Interviewer: How does an antibody grip a patch of aromatic side chains bordered by glycine-rich loops and charged residues? It has to cover the greasy surface while giving nearby polar groups partners in place of water.

The target is the FKBP-type PPIase domain of Clostridium botulinum trigger factor: GNIAIIDFKGFVDGEAFEGGEGTDYPLEIGSGTFIDNFEEQLVGLAIGDKKEVNVTFPENYGKEELNAKPAMFEVTVKGIKVKELP

The starting antibody Fv is: VH: EVQLVESGGGLVQPGGSLRLSCAASGFNFELFYMNWVRQAPGKGLEWVGEIELDLNDYTTHYAESVKGRFTISRDDSKNSLYLQMNSLKTEDTAVYYCARFLKNGILFGHIPGKQDPWGQGTTVTVSS VL: DIVMTQTPLSLSVTPGQPASISCKSSQSLVDSSDLNLLNWVLQKPGQSPQRLIYEAKYRDSGVPDRFSGSGSGTDFTLKISRVEAEDVGVYYCMQSLEPSTFGQGTKLEIK

Designer: All the structures and outcomes here are computed, and none is confirmed by experiment. H: and L: mark the antibody's heavy and light chains, unprefixed residues belong to the target, and numbering is sequential along each chain.

Interviewer: In CDR-L1, L:Asp34 only grazes Glu18. Does L:Asp34Arg retain, exceed or fall short of the starting design's binding?

Designer: It exceeds it in the prediction and is carried forward. The arginine hydrogen-bonds to the Phe17 backbone, and H:Ile106 gains contact with Phe8, though L:Ser33 loses a hydrogen bond to the Glu21 backbone. A long, positive side chain probably suits this acidic edge better than a short, negative one.

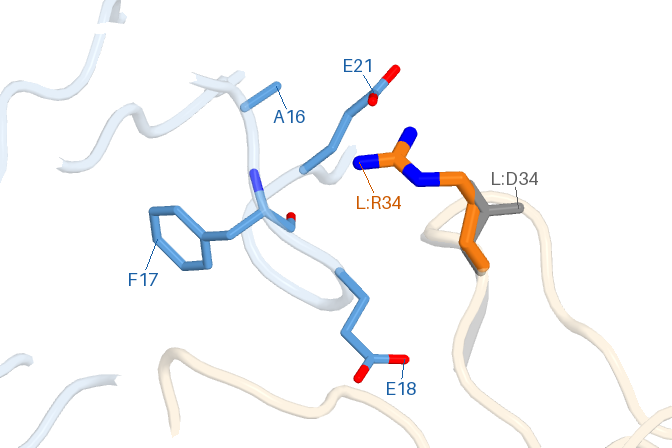
L:Asp34Arg is shown with the old side chain in gray, the new one in orange, and target residues Ala16, Phe17, Glu18 and Glu21 in blue. In every panel, a dashed line is a polar contact in that particular model; the text goes by what most predictions agree on, which may be fewer bonds.

Interviewer: The framework residue L:Tyr54 lightly brushes Gly62 and Lys63. Should I expect L:Tyr54Asp to leave binding intact, or change it?

Designer: Expect a change for the worse, so tyrosine stays. Aspartate finds no lasting contact, and L:Tyr58 stops resting against Glu65. The ring may help position its neighbors despite touching little itself.

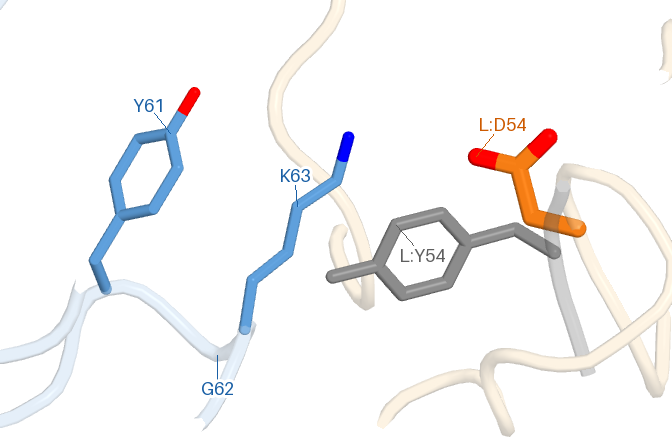
L:Tyr54Asp is shown with the target's Tyr61, Gly62 and Lys63.

Interviewer: In CDR-L2, L:Tyr58 hydrogen-bonds to Glu18 and Glu65 and lies against Lys63 and Glu65. What happens to binding with L:Tyr58Asp?

Designer: Predicted binding decreases, and the replacement is dropped. Aspartate forms a salt bridge with Lys63 but gives up the packing and both hydrogen bonds. One charge pair seems poor compensation, especially with two glutamates nearby.

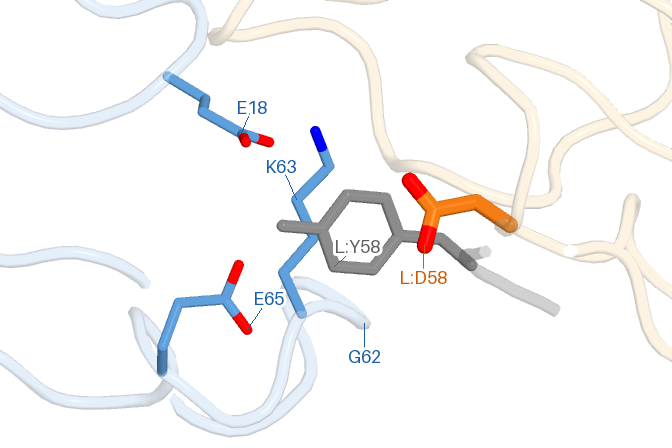
L:Tyr58Asp appears with the target's Glu18, Gly62, Lys63 and Glu65.

Interviewer: L:Leu35 in CDR-L1 sits against Glu18 and Gly19. Is the L:Leu35Tyr variant predicted to bind more strongly?

Designer: No, it appears to bind more weakly in the model, so leucine remains. Tyrosine touches the same two residues, but L:Ser33 loses its packing against Gly19. The larger ring may disturb how the loop settles.

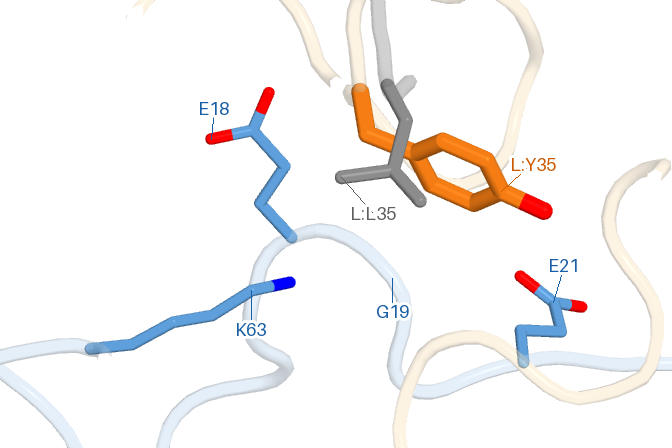
L:Leu35Tyr is drawn with the target's Glu18, Gly19, Glu21 and Lys63.

Interviewer: In CDR-H3, H:Phe108 makes only glancing contact with Tyr25 and Thr33. Does H:Phe108His match, exceed or fall short of the best design so far?

Designer: Its computed binding exceeds that design's, and it joins L:Asp34Arg. Histidine hydrogen-bonds to Tyr25 and leans on Phe34. Elsewhere, H:Leu31 reaches Ile3, while H:Asn104 hydrogen-bonds to the Gly19 backbone and, through its own backbone, to Tyr25. A ring with polar atoms plausibly suits a spot offering both aromatic surface and hydroxyl groups.

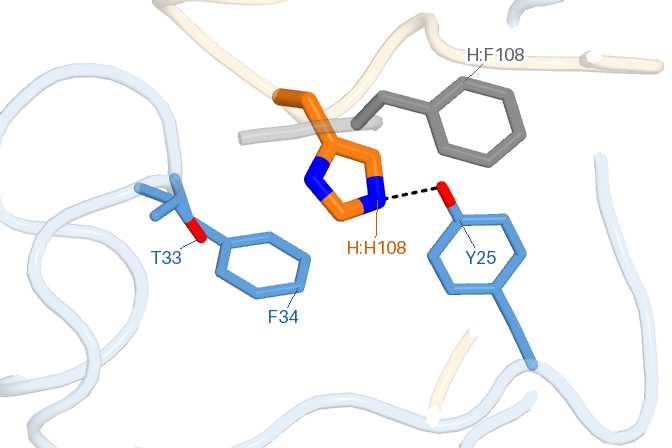
H:Phe108His is shown with the target's Tyr25, Thr33 and Phe34.

Interviewer: H:Leu31 in CDR-H1 now touches Ile3 and Glu28. Would H:Leu31Trp leave binding intact?

Designer: It is predicted to change it for the worse and is set aside. Tryptophan lies along Pro26, Leu27 and Glu28 but leaves Ile3. In the light chain, L:Arg34 loses its bond to Phe17, and L:Ser33 trades packing against Glu21 for a hydrogen bond to its backbone. Such distant changes suggest that the extra bulk shifts the whole antibody.

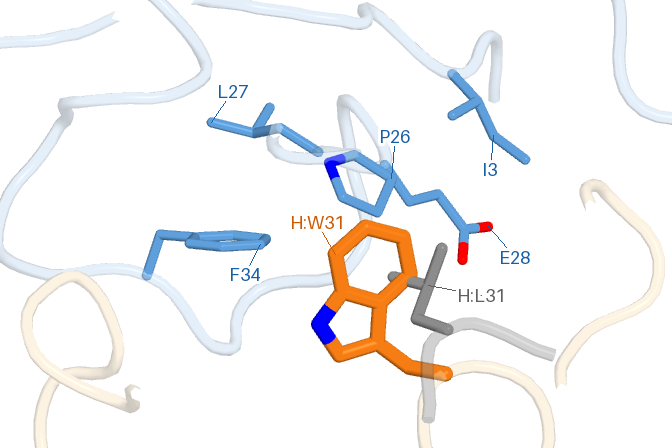
H:Leu31Trp appears with the target's Ile3, Pro26, Leu27, Glu28 and Phe34.

Interviewer: L:Glu55 in CDR-L2 forms a salt bridge with Lys63. What happens if I introduce L:Glu55Asp?

Designer: Modelled binding stays about the same, and glutamate is kept. Aspartate makes the same salt bridge, while H:Asn104 adds contact with Gly19. The flexible lysine can probably meet either length of acid.

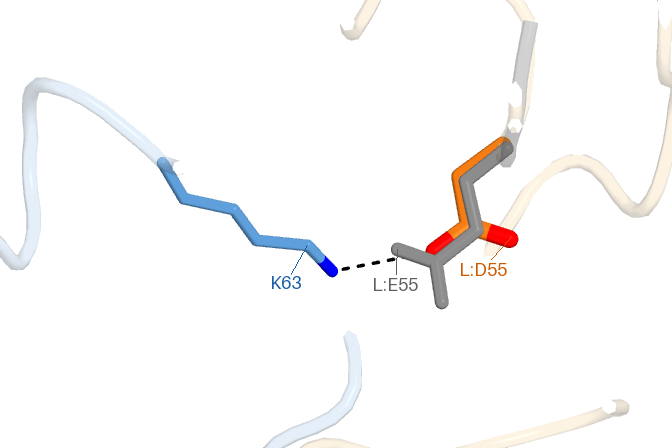
L:Glu55Asp is drawn with the target's Lys63.

Interviewer: H:Asn28 in CDR-H1 hydrogen-bonds to the target's Glu28. Is H:Asn28Lys predicted to bind more strongly?

Designer: No, the prediction is weaker, so asparagine stays. The lysine rests against Thr33 instead of pairing with Glu28. H:Leu31 loses Ile3, and L:Ser33 again swaps its Glu21 packing for a hydrogen bond. An opposite charge apparently needs suitable geometry to be useful.

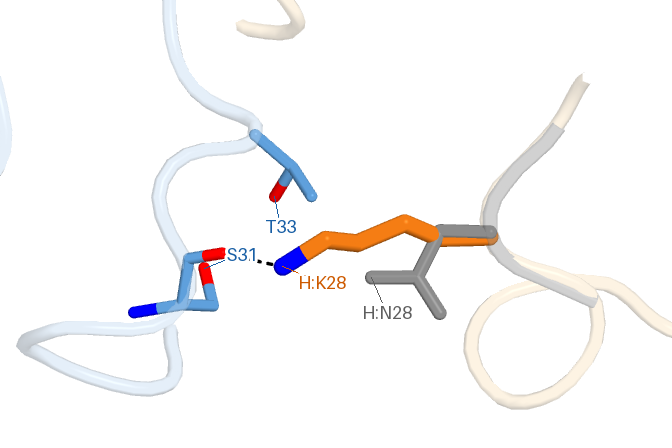
H:Asn28Lys is shown with the target's Ser31 and Thr33, with the old binder laid onto the new pose.

Interviewer: L:Ser33 in CDR-L1 touches Gly19 and Glu21 and shares a backbone-to-backbone hydrogen bond with Gly19. Does L:Ser33Thr retain, exceed or fall short of the current binding?

Designer: It roughly retains it in the prediction and is not adopted. Threonine preserves those contacts and adds a hydrogen bond to the Gly19 backbone, while H:Pro112 loses contact with Tyr61. Either small hydroxyl residue seems able to support the backbone pairing.

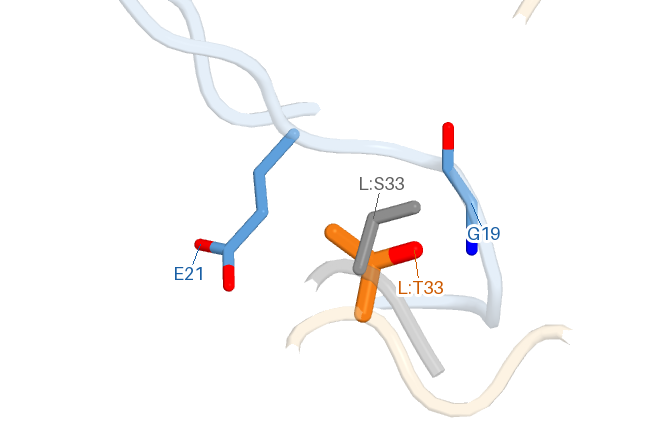
L:Ser33Thr appears with the target's Gly19 and Glu21.

Interviewer: H:Gly113 in CDR-H3 has no consistent contact with the target. Should I expect H:Gly113Glu to change binding?

Designer: Expect it to change for the better, and this replacement is carried forward. Glutamate settles against Thr33. No salt bridge appears, so the benefit may come from added contact or from restraining a loop that glycine leaves flexible.

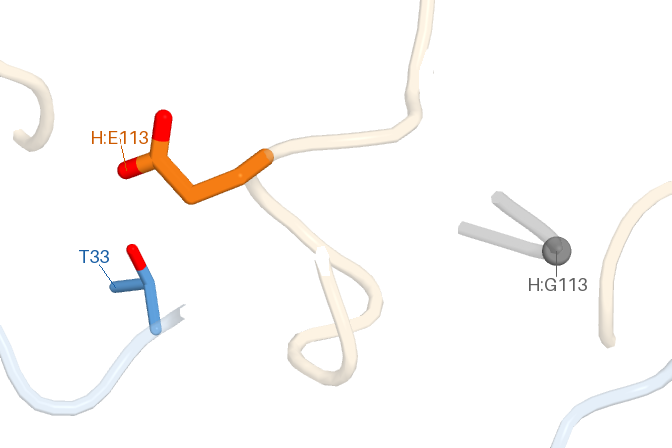
H:Gly113Glu is shown with the target's Thr33, with the old binder superimposed on the new pose.

Interviewer: H:Ile106 in CDR-H3 nestles among Phe8, Phe17, Gly19, Phe57 and Tyr61, and its backbone hydrogen-bonds to Tyr61. What does H:Ile106Leu do to binding?

Designer: Computed binding decreases, so isoleucine remains. Leucine keeps the hydrogen bond and all three phenylalanines, but its packing moves from Gly19 and Tyr61 to Gly20 and Phe73. Because the two side chains are isomers, the pocket seems sensitive to where the branch falls.

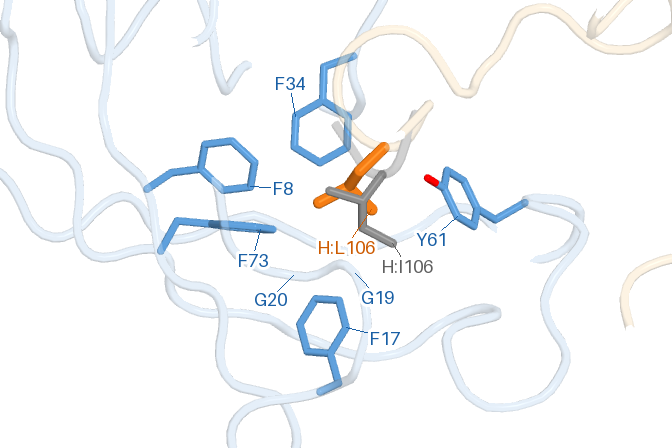
H:Ile106Leu is drawn with the target's Phe8, Phe17, Gly19, Gly20, Tyr61 and Phe73.

Interviewer: Next door, H:Leu107 contacts Phe8, Tyr25, Phe34, Phe38 and Phe73 and pairs its backbone with that of Ile35. H:His108 engages Tyr25 and Phe34. Is H:Leu107Trp + H:His108Trp predicted to bind more strongly?

Designer: No, it is predicted to bind far more weakly, and neither replacement is kept. H:Trp107 merely skims Tyr61 and Lys63, while H:Trp108 lies against Phe8. H:Ile106 loses Phe8, H:Leu31 loses Ile3, and H:Asn104 loses its bond to Gly19. The enlarged loop probably no longer fits the pocket, though the blame cannot be assigned to either tryptophan alone.

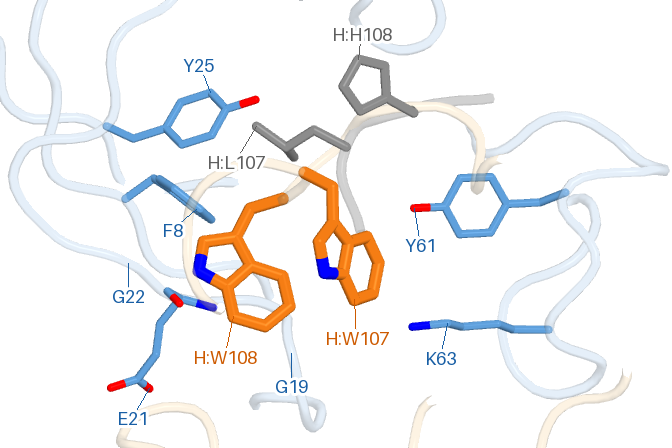
H:Leu107Trp + H:His108Trp appears with target residues including Phe8, Tyr25, Tyr61 and Lys63, with the old binder laid onto the new pose.

Interviewer: Return to H:Ile106, seated among the aromatic rings. Does H:Ile106Trp match, exceed or fall short of the best design so far?

Designer: It falls far short in predicted binding and is dropped. Tryptophan touches only Gly19, losing the aromatic contacts and the bond to Tyr61. H:Leu107 also loses Phe38, H:Leu31 loses Ile3, and the H:Asn104 bond to Gly19 breaks. As with leucine, shape seems to matter, and this ring is probably too large to enter.

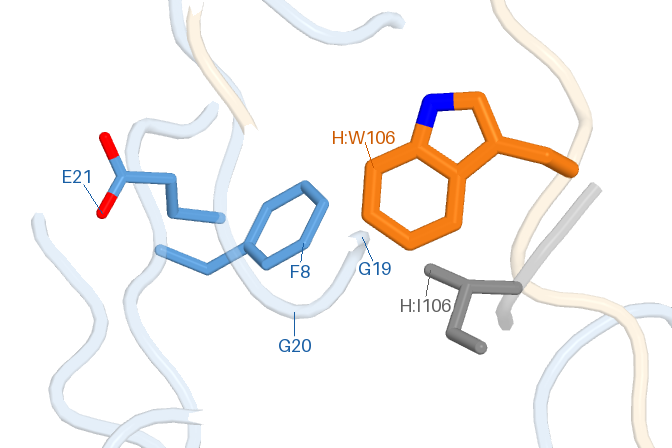
H:Ile106Trp is shown with the target's Phe8, Gly19, Gly20 and Glu21, with the old binder overlaid on the new pose.

Interviewer: H:His108 hydrogen-bonds to Tyr25 and touches Phe34, while H:Glu113 meets Thr33. Would H:His108Tyr + H:Glu113Asp leave binding intact, or change it?

Designer: It changes predicted binding for the better, and both are carried forward. Tyrosine gives up the Tyr25 bond but covers Thr33 as well as Phe34, and aspartate still reaches Thr33. Broader ring contact might help, as might a shorter, less mobile acid, but their contributions cannot be separated.

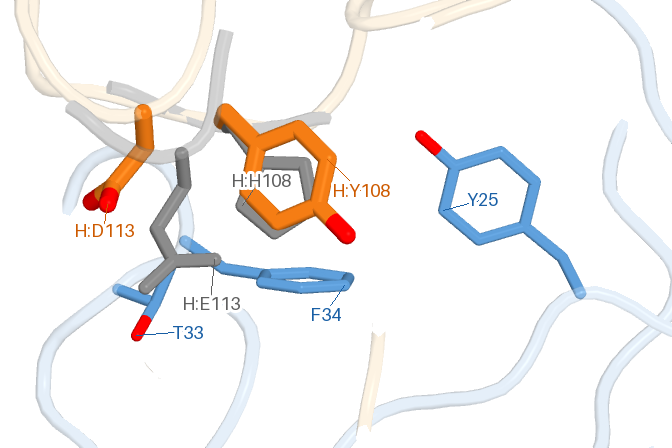
H:His108Tyr + H:Glu113Asp is drawn with the target's Tyr25, Thr33 and Phe34.

Interviewer: H:Gly109 in CDR-H3 makes a backbone-to-backbone hydrogen bond with Thr33. What happens with H:Gly109Thr?

Designer: Modelled binding hardly moves, and glycine stays. Threonine keeps the bond and adds contact with Phe34. However, H:His110 loses its hydrogen bond to the Gly32 backbone, and packing is lost between H:Lys114 and Tyr61 and between L:Tyr54 and Lys63. The gain and losses may cancel.

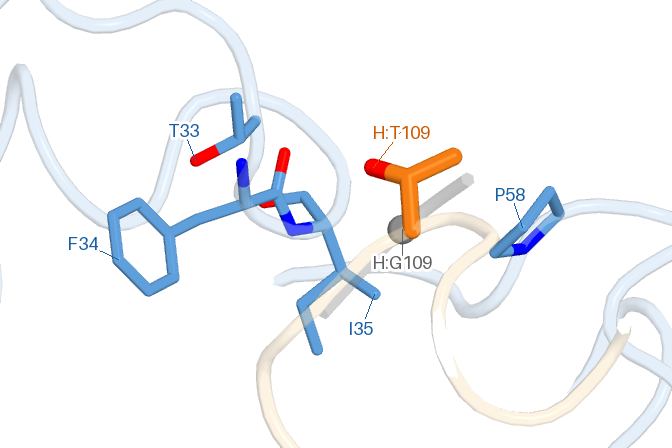
H:Gly109Thr appears with the target's Thr33, Phe34, Ile35 and Pro58.

Interviewer: H:Tyr108 lies across Thr33 and Phe34. Is H:Tyr108Gln predicted to bind more strongly?

Designer: No, it comes out weaker in the prediction, so tyrosine remains. Glutamine keeps Phe34 but loses Thr33, and the H:Asn104 backbone no longer bonds to Tyr25. Taken with histidine's advantage over phenylalanine, this suggests that a ring and a polar group together suit the position better than either alone.

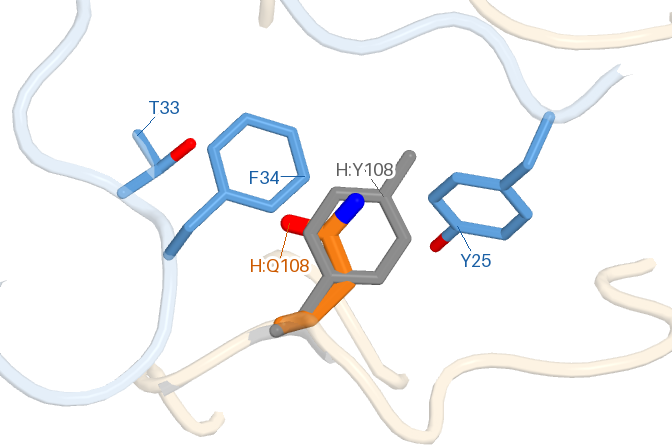
H:Tyr108Gln is shown with the target's Tyr25, Thr33 and Phe34.

Interviewer: H:Ile111 in CDR-H3 just brushes Asn60. Does H:Ile111Pro retain, exceed or fall short of the current binding?

Designer: It is predicted to retain about the same binding and is not adopted. Proline touches Asn60 just as lightly, while H:His110 loses its Gly32 bond and its contact with Thr33. The contacts do not explain why those losses cost so little.

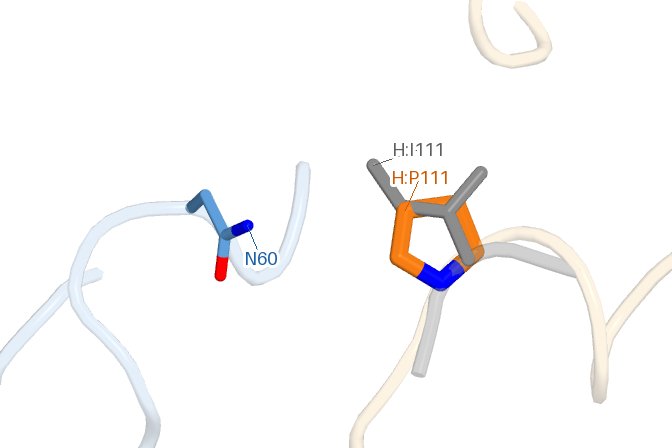
H:Ile111Pro is drawn with the target's Asn60.

Interviewer: Which design ranks best overall?

Designer: The one carrying L:Asp34Arg + H:Phe108Tyr + H:Gly113Asp. Its predicted binding is far better than that of the starting design, and its interface is modelled with confidence.

Its sequence is: VH: EVQLVESGGGLVQPGGSLRLSCAASGFNFELFYMNWVRQAPGKGLEWVGEIELDLNDYTTHYAESVKGRFTISRDDSKNSLYLQMNSLKTEDTAVYYCARFLKNGILYGHIPDKQDPWGQGTTVTVSS VL: DIVMTQTPLSLSVTPGQPASISCKSSQSLVDSSRLNLLNWVLQKPGQSPQRLIYEAKYRDSGVPDRFSGSGSGTDFTLKISRVEAEDVGVYYCMQSLEPSTFGQGTKLEIK

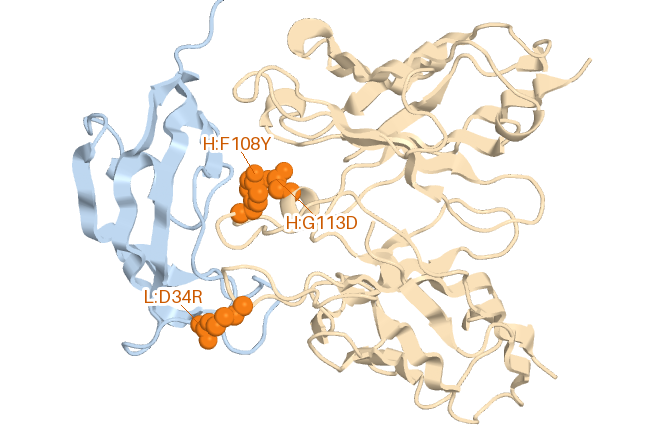
The whole final complex is shown with the target in pale blue, the binder in pale orange, and the side chains that differ from the start as orange spheres.

Interviewer: What does this target want from a binder?

Designer: The predictions favor a CDR-H3 that places branched aliphatic side chains, H:Ile106 and H:Leu107, in the aromatic pocket, with backbone hydrogen bonds from the loop to Tyr61, Ile35 and Thr33. Beside them, they favor a polar ring at H:108 and an acidic residue over glycine at H:113, with tyrosine and aspartate the best pairing tried.

Around the rim, they favor L:Arg34 near Phe17 and Glu18, tyrosines at L:54 and L:58 near Lys63, leucines at H:31 and L:35, and H:Asn28 as a partner for Glu28. They tolerate either acid at L:55, serine or threonine at L:33, threonine at H:109 and proline at H:111.

They argue against tryptophan in the pocket, and even against leucine at H:106. They also disfavor enlarging the rim leucines into aromatic rings, or giving up a fitted tyrosine or asparagine for a charge merely because the opposite charge lies nearby.